The target is a lasso peptide biosynthesis B2 protein from Actinomycetes, or possibly one domain of it.

Target sequence: MIAVGAARLLSGLKPVKVCAVLAFLRRGARPATEGQVLDARRAIVSASLRCAGLACLQRSLAVALLCRSRGVWPTWCTGVRTSPFDAHAWVEVAGKPVGEPYPADHYRKILTVPPLSEDR

Its binding site combines nonpolar side chains from helices and strands with a loop bearing a phenylalanine, and has charged residues nearby. The binder is a 121-residue nanobody with three binding loops, CDR1 to CDR3.

Starting sequence: EVQLVESGGGLVQPGGSLTLSCAASGFTVRDSPMAWYRQAPGKKRELVAGIRFFAYKIYMDSVKGRFTISRDNAKNSVYLQMNSLRAEDTAVYYCARRDPDYPGDDPYYHWGQGTLVTVSS

Modelled complex:
């Protein structure tokens, strides 16, 4: 609920500001695993009909925020394709989109906010 | 229900300008793939311009630099500013929303009824 609400507020900001907020929030988080991202995504789409449907930007932000509340961070992405035109927002683990019906190269990435550090 | 209502079409001389408007209801334009398509008589409907979240935009090559797609999220509306109009721009212009569940290269769109633009001296 809180992550969905925060994601809705963030989605109203300009891209520069969204990236700045995410870059700040990712500090101190470990890279997420695929299982952690899938669990977060399932929780978000179960809690919000909007995030289950067309609101891919809000969904991707909510997943990242929920992961952050759990101490982890996925790679948050936006991208476009030109044939046919579309723009999308999603999350990745190790270069693979998580919970998406399309392969990694379906969209050309425009913005990314990856985990900052790997705790080794 | 999804509804798209276009307006702003008309007769204009070559080199002239028009602004097309599309009022949307039943969904929010902010997160939806929105586009303008056009169809001249006897031709296939073709993409003119598209816009998505973060104002990501694309234009067909023949209209780049002349047309500008934009939207107003508060009014839930999409616009097409058409400058330096040419005879080949004569067509019915459609506002469209891409079906989010349609994965193919030829996606099904929700369409308005269209607005006619005629560029003639």
């Amino acid at each position: 609920m809180i992550a969905v609400g925060a994601a809705r507020l963030l989605s109203g900001l300009k891209p520069v500001k969204v990236c700045a907020v995410l870059a700040f929030l990712r500090r101190g988080a470990r890279p997420a695993t695929e299982g952690q991202v899938l669990d977060a995504r399932r929780a978000i789409v179960s809690a919000s009909l909007r995030c289950a449907g067309l609101a891919c930007l809000q969904r991707s932000l909510a997943v990242a925020l929920l992961c952050r509340s759990r101490g982890v961070w996925p790679t948050w992405c936006t991208g476009v394709r030109t044939s046919p035109f579309d723009a999308h927002a999603w999350v990745e683990v190790a270069g693979k989109p998580v919970g998406e019906p399309y392969p990694a190269d379906h969209y050309r990435k425009i913005l990314t906010v990856p985990p900052l550090s790997e705790d080794r | 229900e999804v509804q798209l209502v276009e307006s702003g079409g008309g007769l204009v001389q070559p080199g002239g300008s028009l602004t097309l408007s599309c009022a949307a209801s039943g969904f929010t334009v902010r997160d939806s793939p929105m586009a303008w398509y056009r169809q001249a008589p006897g031709k296939k409907r073709e993409l003119v311009a598209g816009i998505r979240f973060f104002a990501y935009k694309i234009y067909m090559d023949s209209v780049k630099g002349r047309f500008t797609i934009s939207r107003d999220n508060a009014k839930n509306s999409v616009y097409l500013q058409m400058n330096s109009l040419r005879a080949e721009d004569t067509a019915v212009y459609y506002c469209a929303r891409r079906d989010p569940d349609y994965p193919g290269d030829d996606p099904y769109y929700h369409w308005g009824q269209g607005t006619l633009v005629t560029v003639s001296s």

Numbering runs sequentially along each chain, without an antibody scheme. All structures and outcomes here come from computer prediction, and none is measured in an experiment. Each mutant is built on the current lead, initially the starting design.

Problem: The first mutant combines Ile58Tyr, Asp101Arg and Asp105Tyr. In CDR2, Ile58 rests against target Thr82 and Phe85, while neither CDR3 aspartate holds a contact. What would you expect this to do to binding?

Solution: Probably strengthen it, the prediction says, and this becomes the current lead. Tyr58 keeps target Phe85, Arg101 grazes target Leu54 and Tyr102, and Tyr105 finds no partner. The benefit may be indirect, since binder Arg30 and Asp31 gain polar bonds to target Arg8.

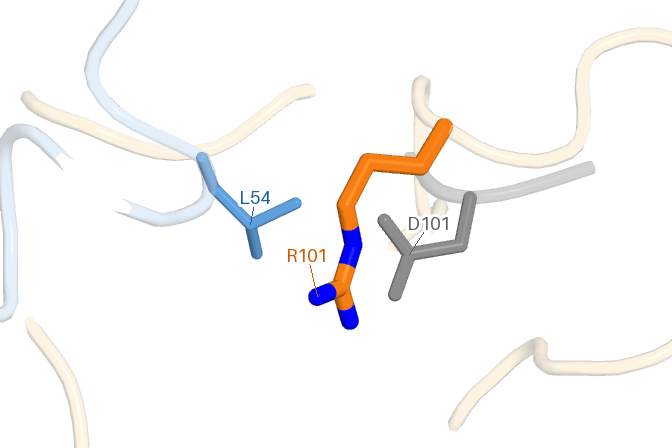
Asp101Arg near target Leu54, with the old side chain gray, the new one orange and target residues blue. Here and below, any dashes link polar atoms that lie close in one sampled model; the text goes by what most predictions agree on, which may be fewer bonds.

Problem: Do Arg30His, Arg52Asn and Phe54Ser tend to improve or spoil binding? Arg30, in CDR1, hydrogen-bonds to target Arg8 and Ser11. In CDR2, Arg52 forms a salt bridge with target Asp86, and Phe54 covers a hydrophobic target patch including Pro15, Val18, Leu57 and Trp76.

Solution: They spoil predicted binding badly. No reliable pose emerges, so the new contacts are unknown, but a small polar serine plausibly covers that patch poorly.

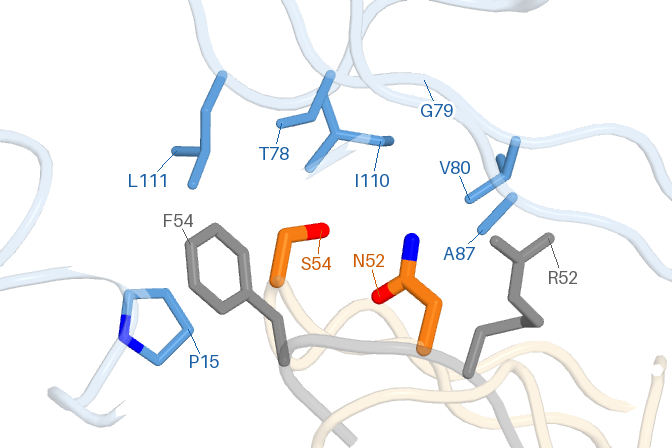
Phe54Ser and Arg52Asn, with target residues including Pro15, Thr78 and Ala87.

Problem: Keep, cut or indifferent: Arg30Trp, Arg52Ile and Tyr56Thr? Both arginines make the bonds just described. Tyr56, in CDR2, hydrogen-bonds to target Thr78 and lies against Val80, Ala87 and Ile110.

Solution: Cut; modelled binding is far worse. The pose shifts and Trp30 holds nothing. Ile52 touches target Phe85 and Ala87 without the salt bridge, and Thr56 reaches only target Ile110. Lost polar bonds and thinner packing may both contribute.

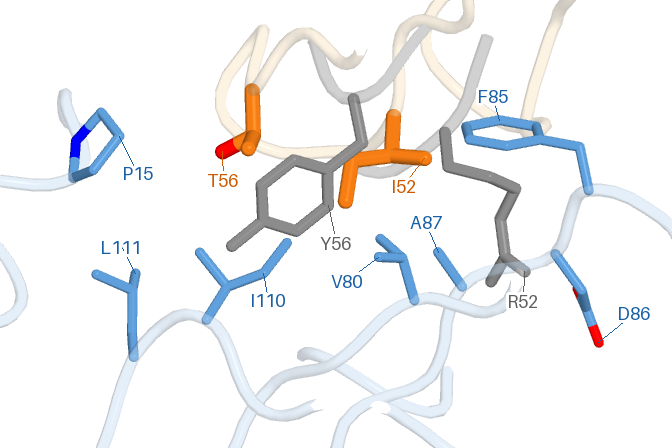
Arg52Ile and Tyr56Thr, with target residues including Phe85, Asp86 and Ile110.

Problem: Imagine the current lead with Thr28Gln, Phe53His and Tyr58Met. Thr28 in CDR1 skims target Arg8, Phe53 in CDR2 nestles among target Cys56, Leu57, Thr78 and Ala87 to Ala89, and Tyr58 meets target Phe85. How would affinity compare?

Solution: Predicted affinity is much lower, and the binder cannot be placed confidently. Histidine may be too polar for the surroundings of Phe53, though its effect is not isolated.

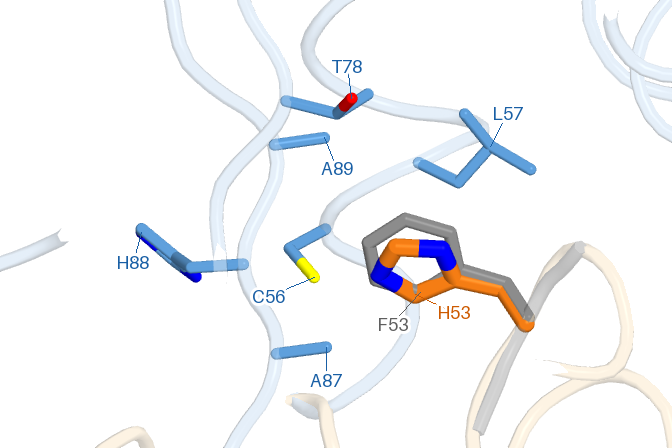
Phe53His laid onto the earlier pose, with target residues including Cys56, Leu57 and His88.

Problem: What should Asp31Gln, Phe53Ile and Tyr58Phe do to binding? Asp31 in CDR1 pairs with target Arg8 and Arg50, Phe53 sits between the target's helix and strands, and Tyr58 leans on target Phe85.

Solution: They are expected to weaken it greatly, with no dependable pose. Isoleucine preserves hydrophobicity at position 53, so the flat ring may matter, although the lost charge or hydroxyl could also be responsible.

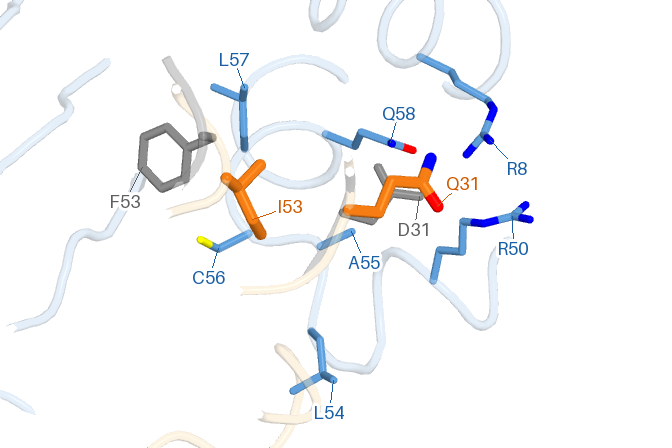
Phe53Ile and Asp31Gln laid onto the earlier pose, with target residues including Arg8, Arg50 and Leu57.

Problem: Do Arg52Tyr, Tyr58Ile and Tyr102Arg help or harm? Arg52 engages target Phe85 through Ala87, Tyr58 shares that phenylalanine, and the binder's Tyr102 in CDR3 has no lasting contact.

Solution: They harm computed binding. In a shifted pose, Tyr52 meets target Val80 and Ala87, Ile58 meets target Val80 and Phe85, and Arg102 stays free. This packing apparently fails to repay the lost salt bridges to target Asp86 and Arg8.

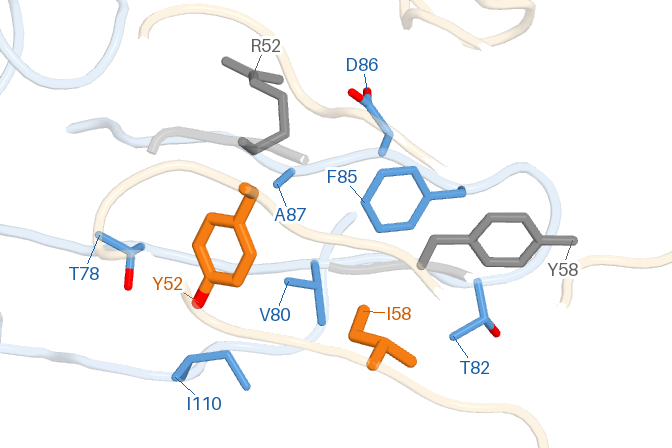
Arg52Tyr and Tyr58Ile, with target residues including Val80, Phe85 and Asp86.

Problem: What is your call on Arg30Ile, Lys57Asn and Arg97Gly: keep, cut or indifferent? Arg30 bonds to target Arg8 and Ser11, while Lys57 in CDR2 and Arg97 in CDR3 only brush target Phe85 and Leu54, respectively.

Solution: Cut; predicted binding worsens. None of the new residues holds a contact. The binder moves and its Asp31 releases target Arg8 and Gln58, so CDR1 may be losing its polar grip without enough compensation.

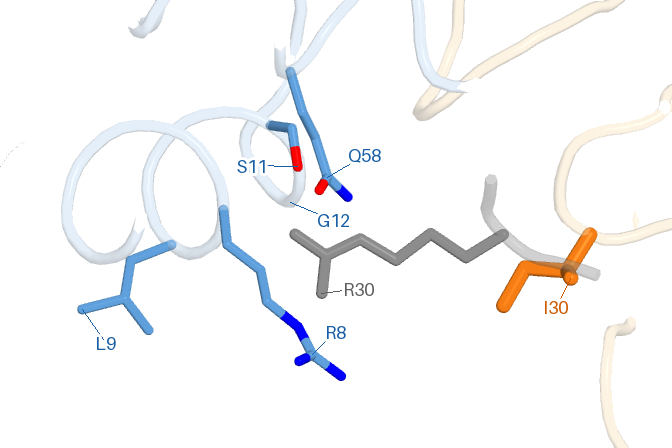
Arg30Ile, with target residues including Arg8, Ser11 and Gln58.

Problem: Suppose a mutant differs only by Phe54Gly, Tyr56Ser and Tyr58Ile. These CDR2 rings cover target residues including Leu57, Ile110 and Phe85, respectively. Is its affinity higher, lower or comparable?

Solution: Far lower in the model, which finds no convincing pose. Glycine and serine probably leave too little nonpolar surface to bury against the target.

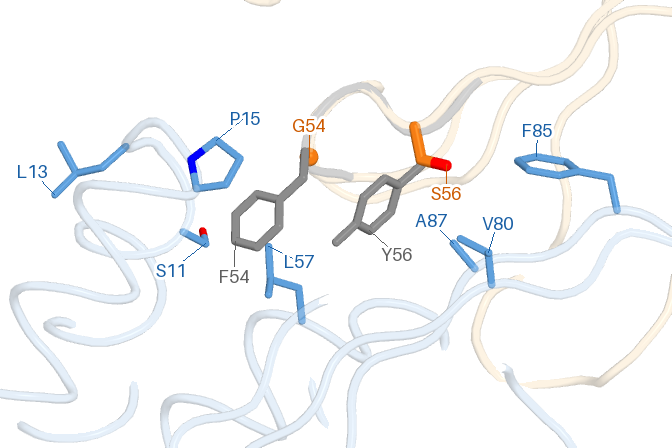
Phe54Gly and Tyr56Ser laid onto the earlier pose, with target residues including Pro15, Leu57 and Val80.

Problem: What do you expect from Pro33Ile, Arg52Asp and Asp106Pro? Pro33 in CDR1 and Asp106 in CDR3 lack stable contacts. Arg52 pairs with target Asp86, touches Phe85 and bonds to the Ala87 backbone.

Solution: Binding is predicted to strengthen, making this the current lead. The pose shifts: Ile33 settles on target Phe85 and Ala87, Asp52 hardly reaches them, and Pro106 grazes target Pro84. Framework Tyr37 bonds to the backbone of target Phe85, and framework Leu47 presses against that residue. This grip may outweigh the bonds lost from binder positions 30, 31 and 52, though no single replacement can be credited.

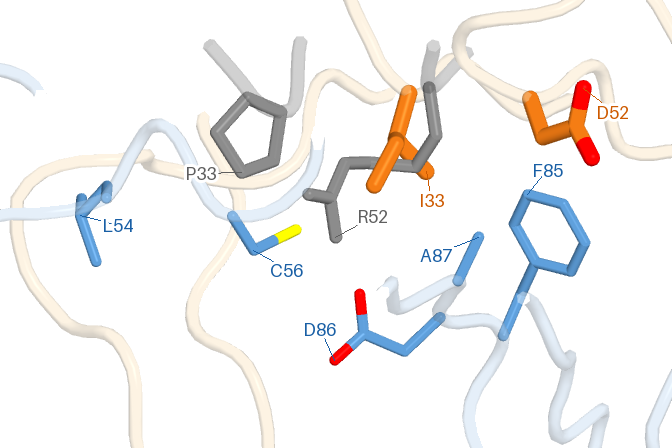
Arg52Asp and Pro33Ile, with target residues including Phe85, Asp86 and Ala87.

Problem: Would Ile33Thr, Phe54Ile and Tyr58Met improve or spoil binding? Ile33 touches target Phe85 and Ala87, Phe54 covers the hydrophobic patch, and Tyr58 now spans target Val80 and Phe85.

Solution: They spoil it severely in the prediction. Thr33 loses target Ala87, Ile54 loses target Val18 and Trp76 while gaining Thr78, and Met58 trades target Val80 for Thr82. Poorer packing around the target's Phe85 loop is one possible cause.

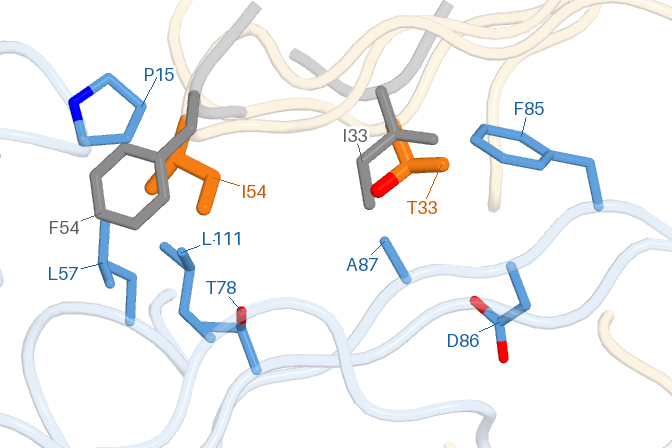
Phe54Ile and Ile33Thr, with target residues including Leu57, Phe85 and Ala87.

Problem: Keep, cut or indifferent: Ile51Phe, Tyr56Val and Pro106Met? Ile51 in CDR2 skims target Phe85, Tyr56 lies on target Pro15, Ile110 and Leu111, and Pro106 brushes target Pro84.

Solution: Cut; computed binding falls sharply. Phe51 gains nothing, Val56 only grazes target Pro15, and Met106 holds no contact. Binder Tyr105, which lies against target Arg81 and Asp86 in the current lead, trades them for target Pro101. Valine may be too short, and removing proline may loosen CDR3.

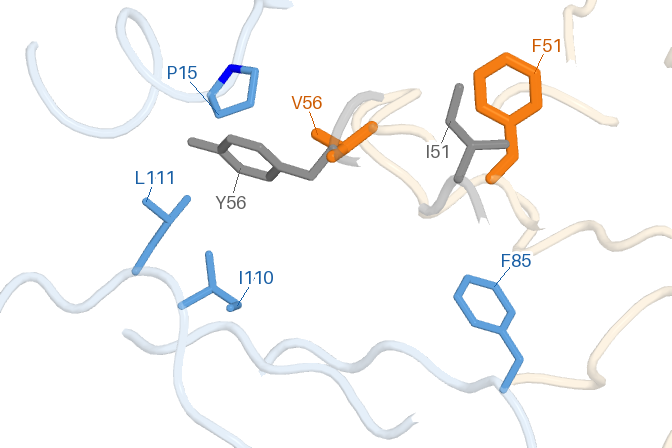
Tyr56Val and Ile51Phe, with target Pro15, Phe85, Ile110 and Leu111.

Problem: Picture Phe54Leu, Tyr56Ile and Lys57Thr together. Both rings lie on the target's hydrophobic surface around Pro15 and Leu111, while Lys57 has no steady partner. How would affinity compare?

Solution: Predicted affinity is higher, and this becomes the current lead. Binder Leu54 retains only target Leu57, Ile56 keeps target Pro15 and Leu111, and Thr57 stays free. Tyr58 adds target Ile110, but the otherwise reduced contacts do not readily explain the gain.

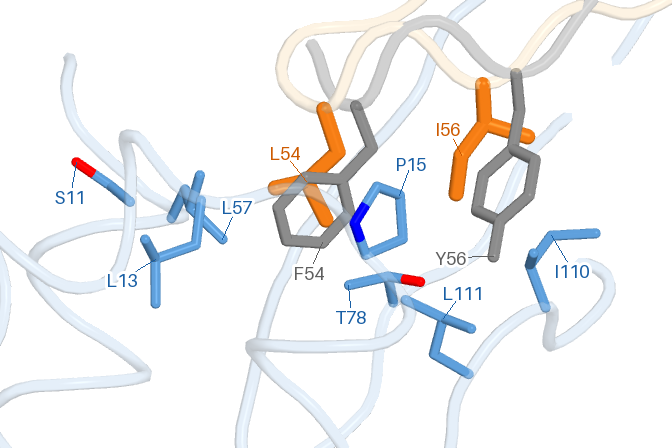
Phe54Leu and Tyr56Ile, with target residues including Pro15, Leu57 and Leu111.

Problem: What might Gly50Trp, Tyr58Leu and Pro106Met do to binding? Gly50 in CDR2 lies just within reach of target Phe85, Tyr58 spans target Val80, Phe85 and Ile110, and Pro106 rests on target Pro84.

Solution: Probably weaken it greatly, according to a prediction that yields no trustworthy pose. Tryptophan may crowd target Phe85, while the other replacements could disturb existing packing.

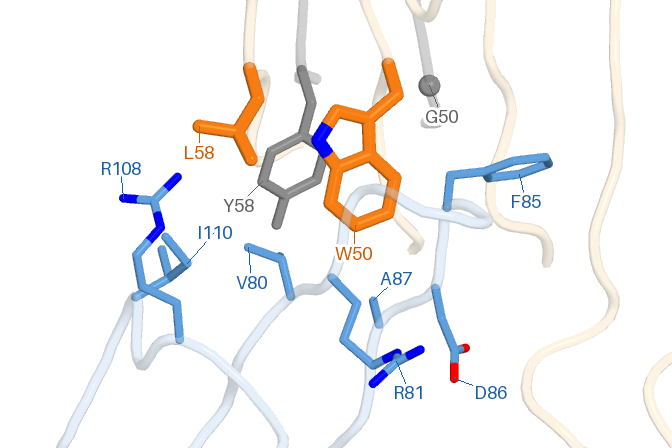
Tyr58Leu and Gly50Trp, with target residues including Val80, Phe85 and Ile110.

Problem: Do Leu54Tyr, Tyr105Trp and Tyr109Phe tend to help or harm? Binder Leu54 touches target Leu57. In CDR3, Tyr105 hydrogen-bonds to target Arg81 and the Ser83 and Pro84 backbones, and Tyr109 to the target's Phe85 backbone.

Solution: They do great harm to modelled binding. Tyr54 spreads over the hydrophobic patch, and Trp105 and Phe109 both touch target Pro84, but those hydrogen bonds vanish. Aromatic bulk seems a poor substitute for the two hydroxyls.

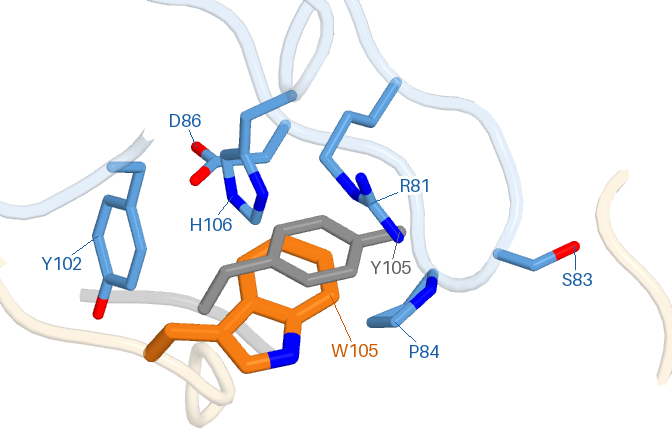
Tyr105Trp, with target residues including Arg81, Ser83 and Pro84.

Problem: Would you keep, cut or be indifferent to Ile33His, Ile51Tyr and Gly104Ile? Ile33 sits on target Phe85 and Ala87, Ile51 skims that phenylalanine, and Gly104 in CDR3 brushes target Asp86 and Tyr102.

Solution: Cut; predicted binding is much worse, with no reliable placement. Histidine may suit the nonpolar contact poorly, or the larger residues at 51 and 104 may distort their loops.

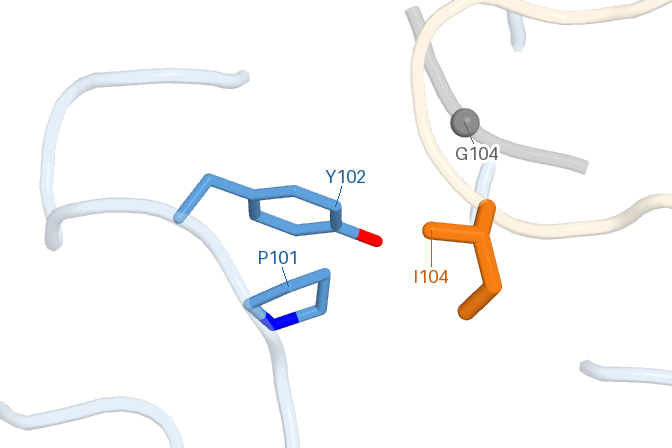
Gly104Ile, with target Pro101 and Tyr102.

The best design is therefore the Phe54Leu, Tyr56Ile and Lys57Thr mutant, which also inherits Pro33Ile, Arg52Asp, Ile58Tyr, Asp101Arg, Asp105Tyr and Asp106Pro. Its predicted binding is far better than the starting design's, with moderate confidence in the interface.

Final sequence: EVQLVESGGGLVQPGGSLTLSCAASGFTVRDSIMAWYRQAPGKKRELVAGIDFLAITYYMDSVKGRFTISRDNAKNSVYLQMNSLRAEDTAVYYCARRDPRYPGYPPYYHWGQGTLVTVSS

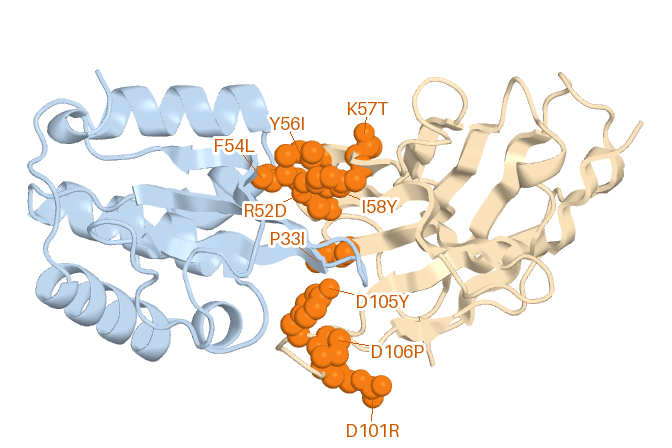
The final complex, with the target pale blue, the binder pale orange and side chains that differ from the start as orange spheres.

Because replacements come in groups, preferences at single positions remain inferences. The predictions favor surrounding target Phe85 with binder Ile33, Leu47 and Tyr58, while binder Tyr37 and Tyr109 hydrogen-bond to its backbone. In CDR3, they favor Tyr105 bonding to target Arg81 and the adjoining loop, prolines at 106 and 107 against target Pro84, and Arg98 pairing with target Asp86.

On the target's hydrophobic surface, they favor phenylalanine at binder position 53 and substantial nonpolar side chains at 54 and 56, where leucine and isoleucine, respectively, work together. They disfavor mutants with very small residues at 54 or 56, polar ones at 33, added bulk at 50, 51 or 104, or no hydroxyls at 105 and 109.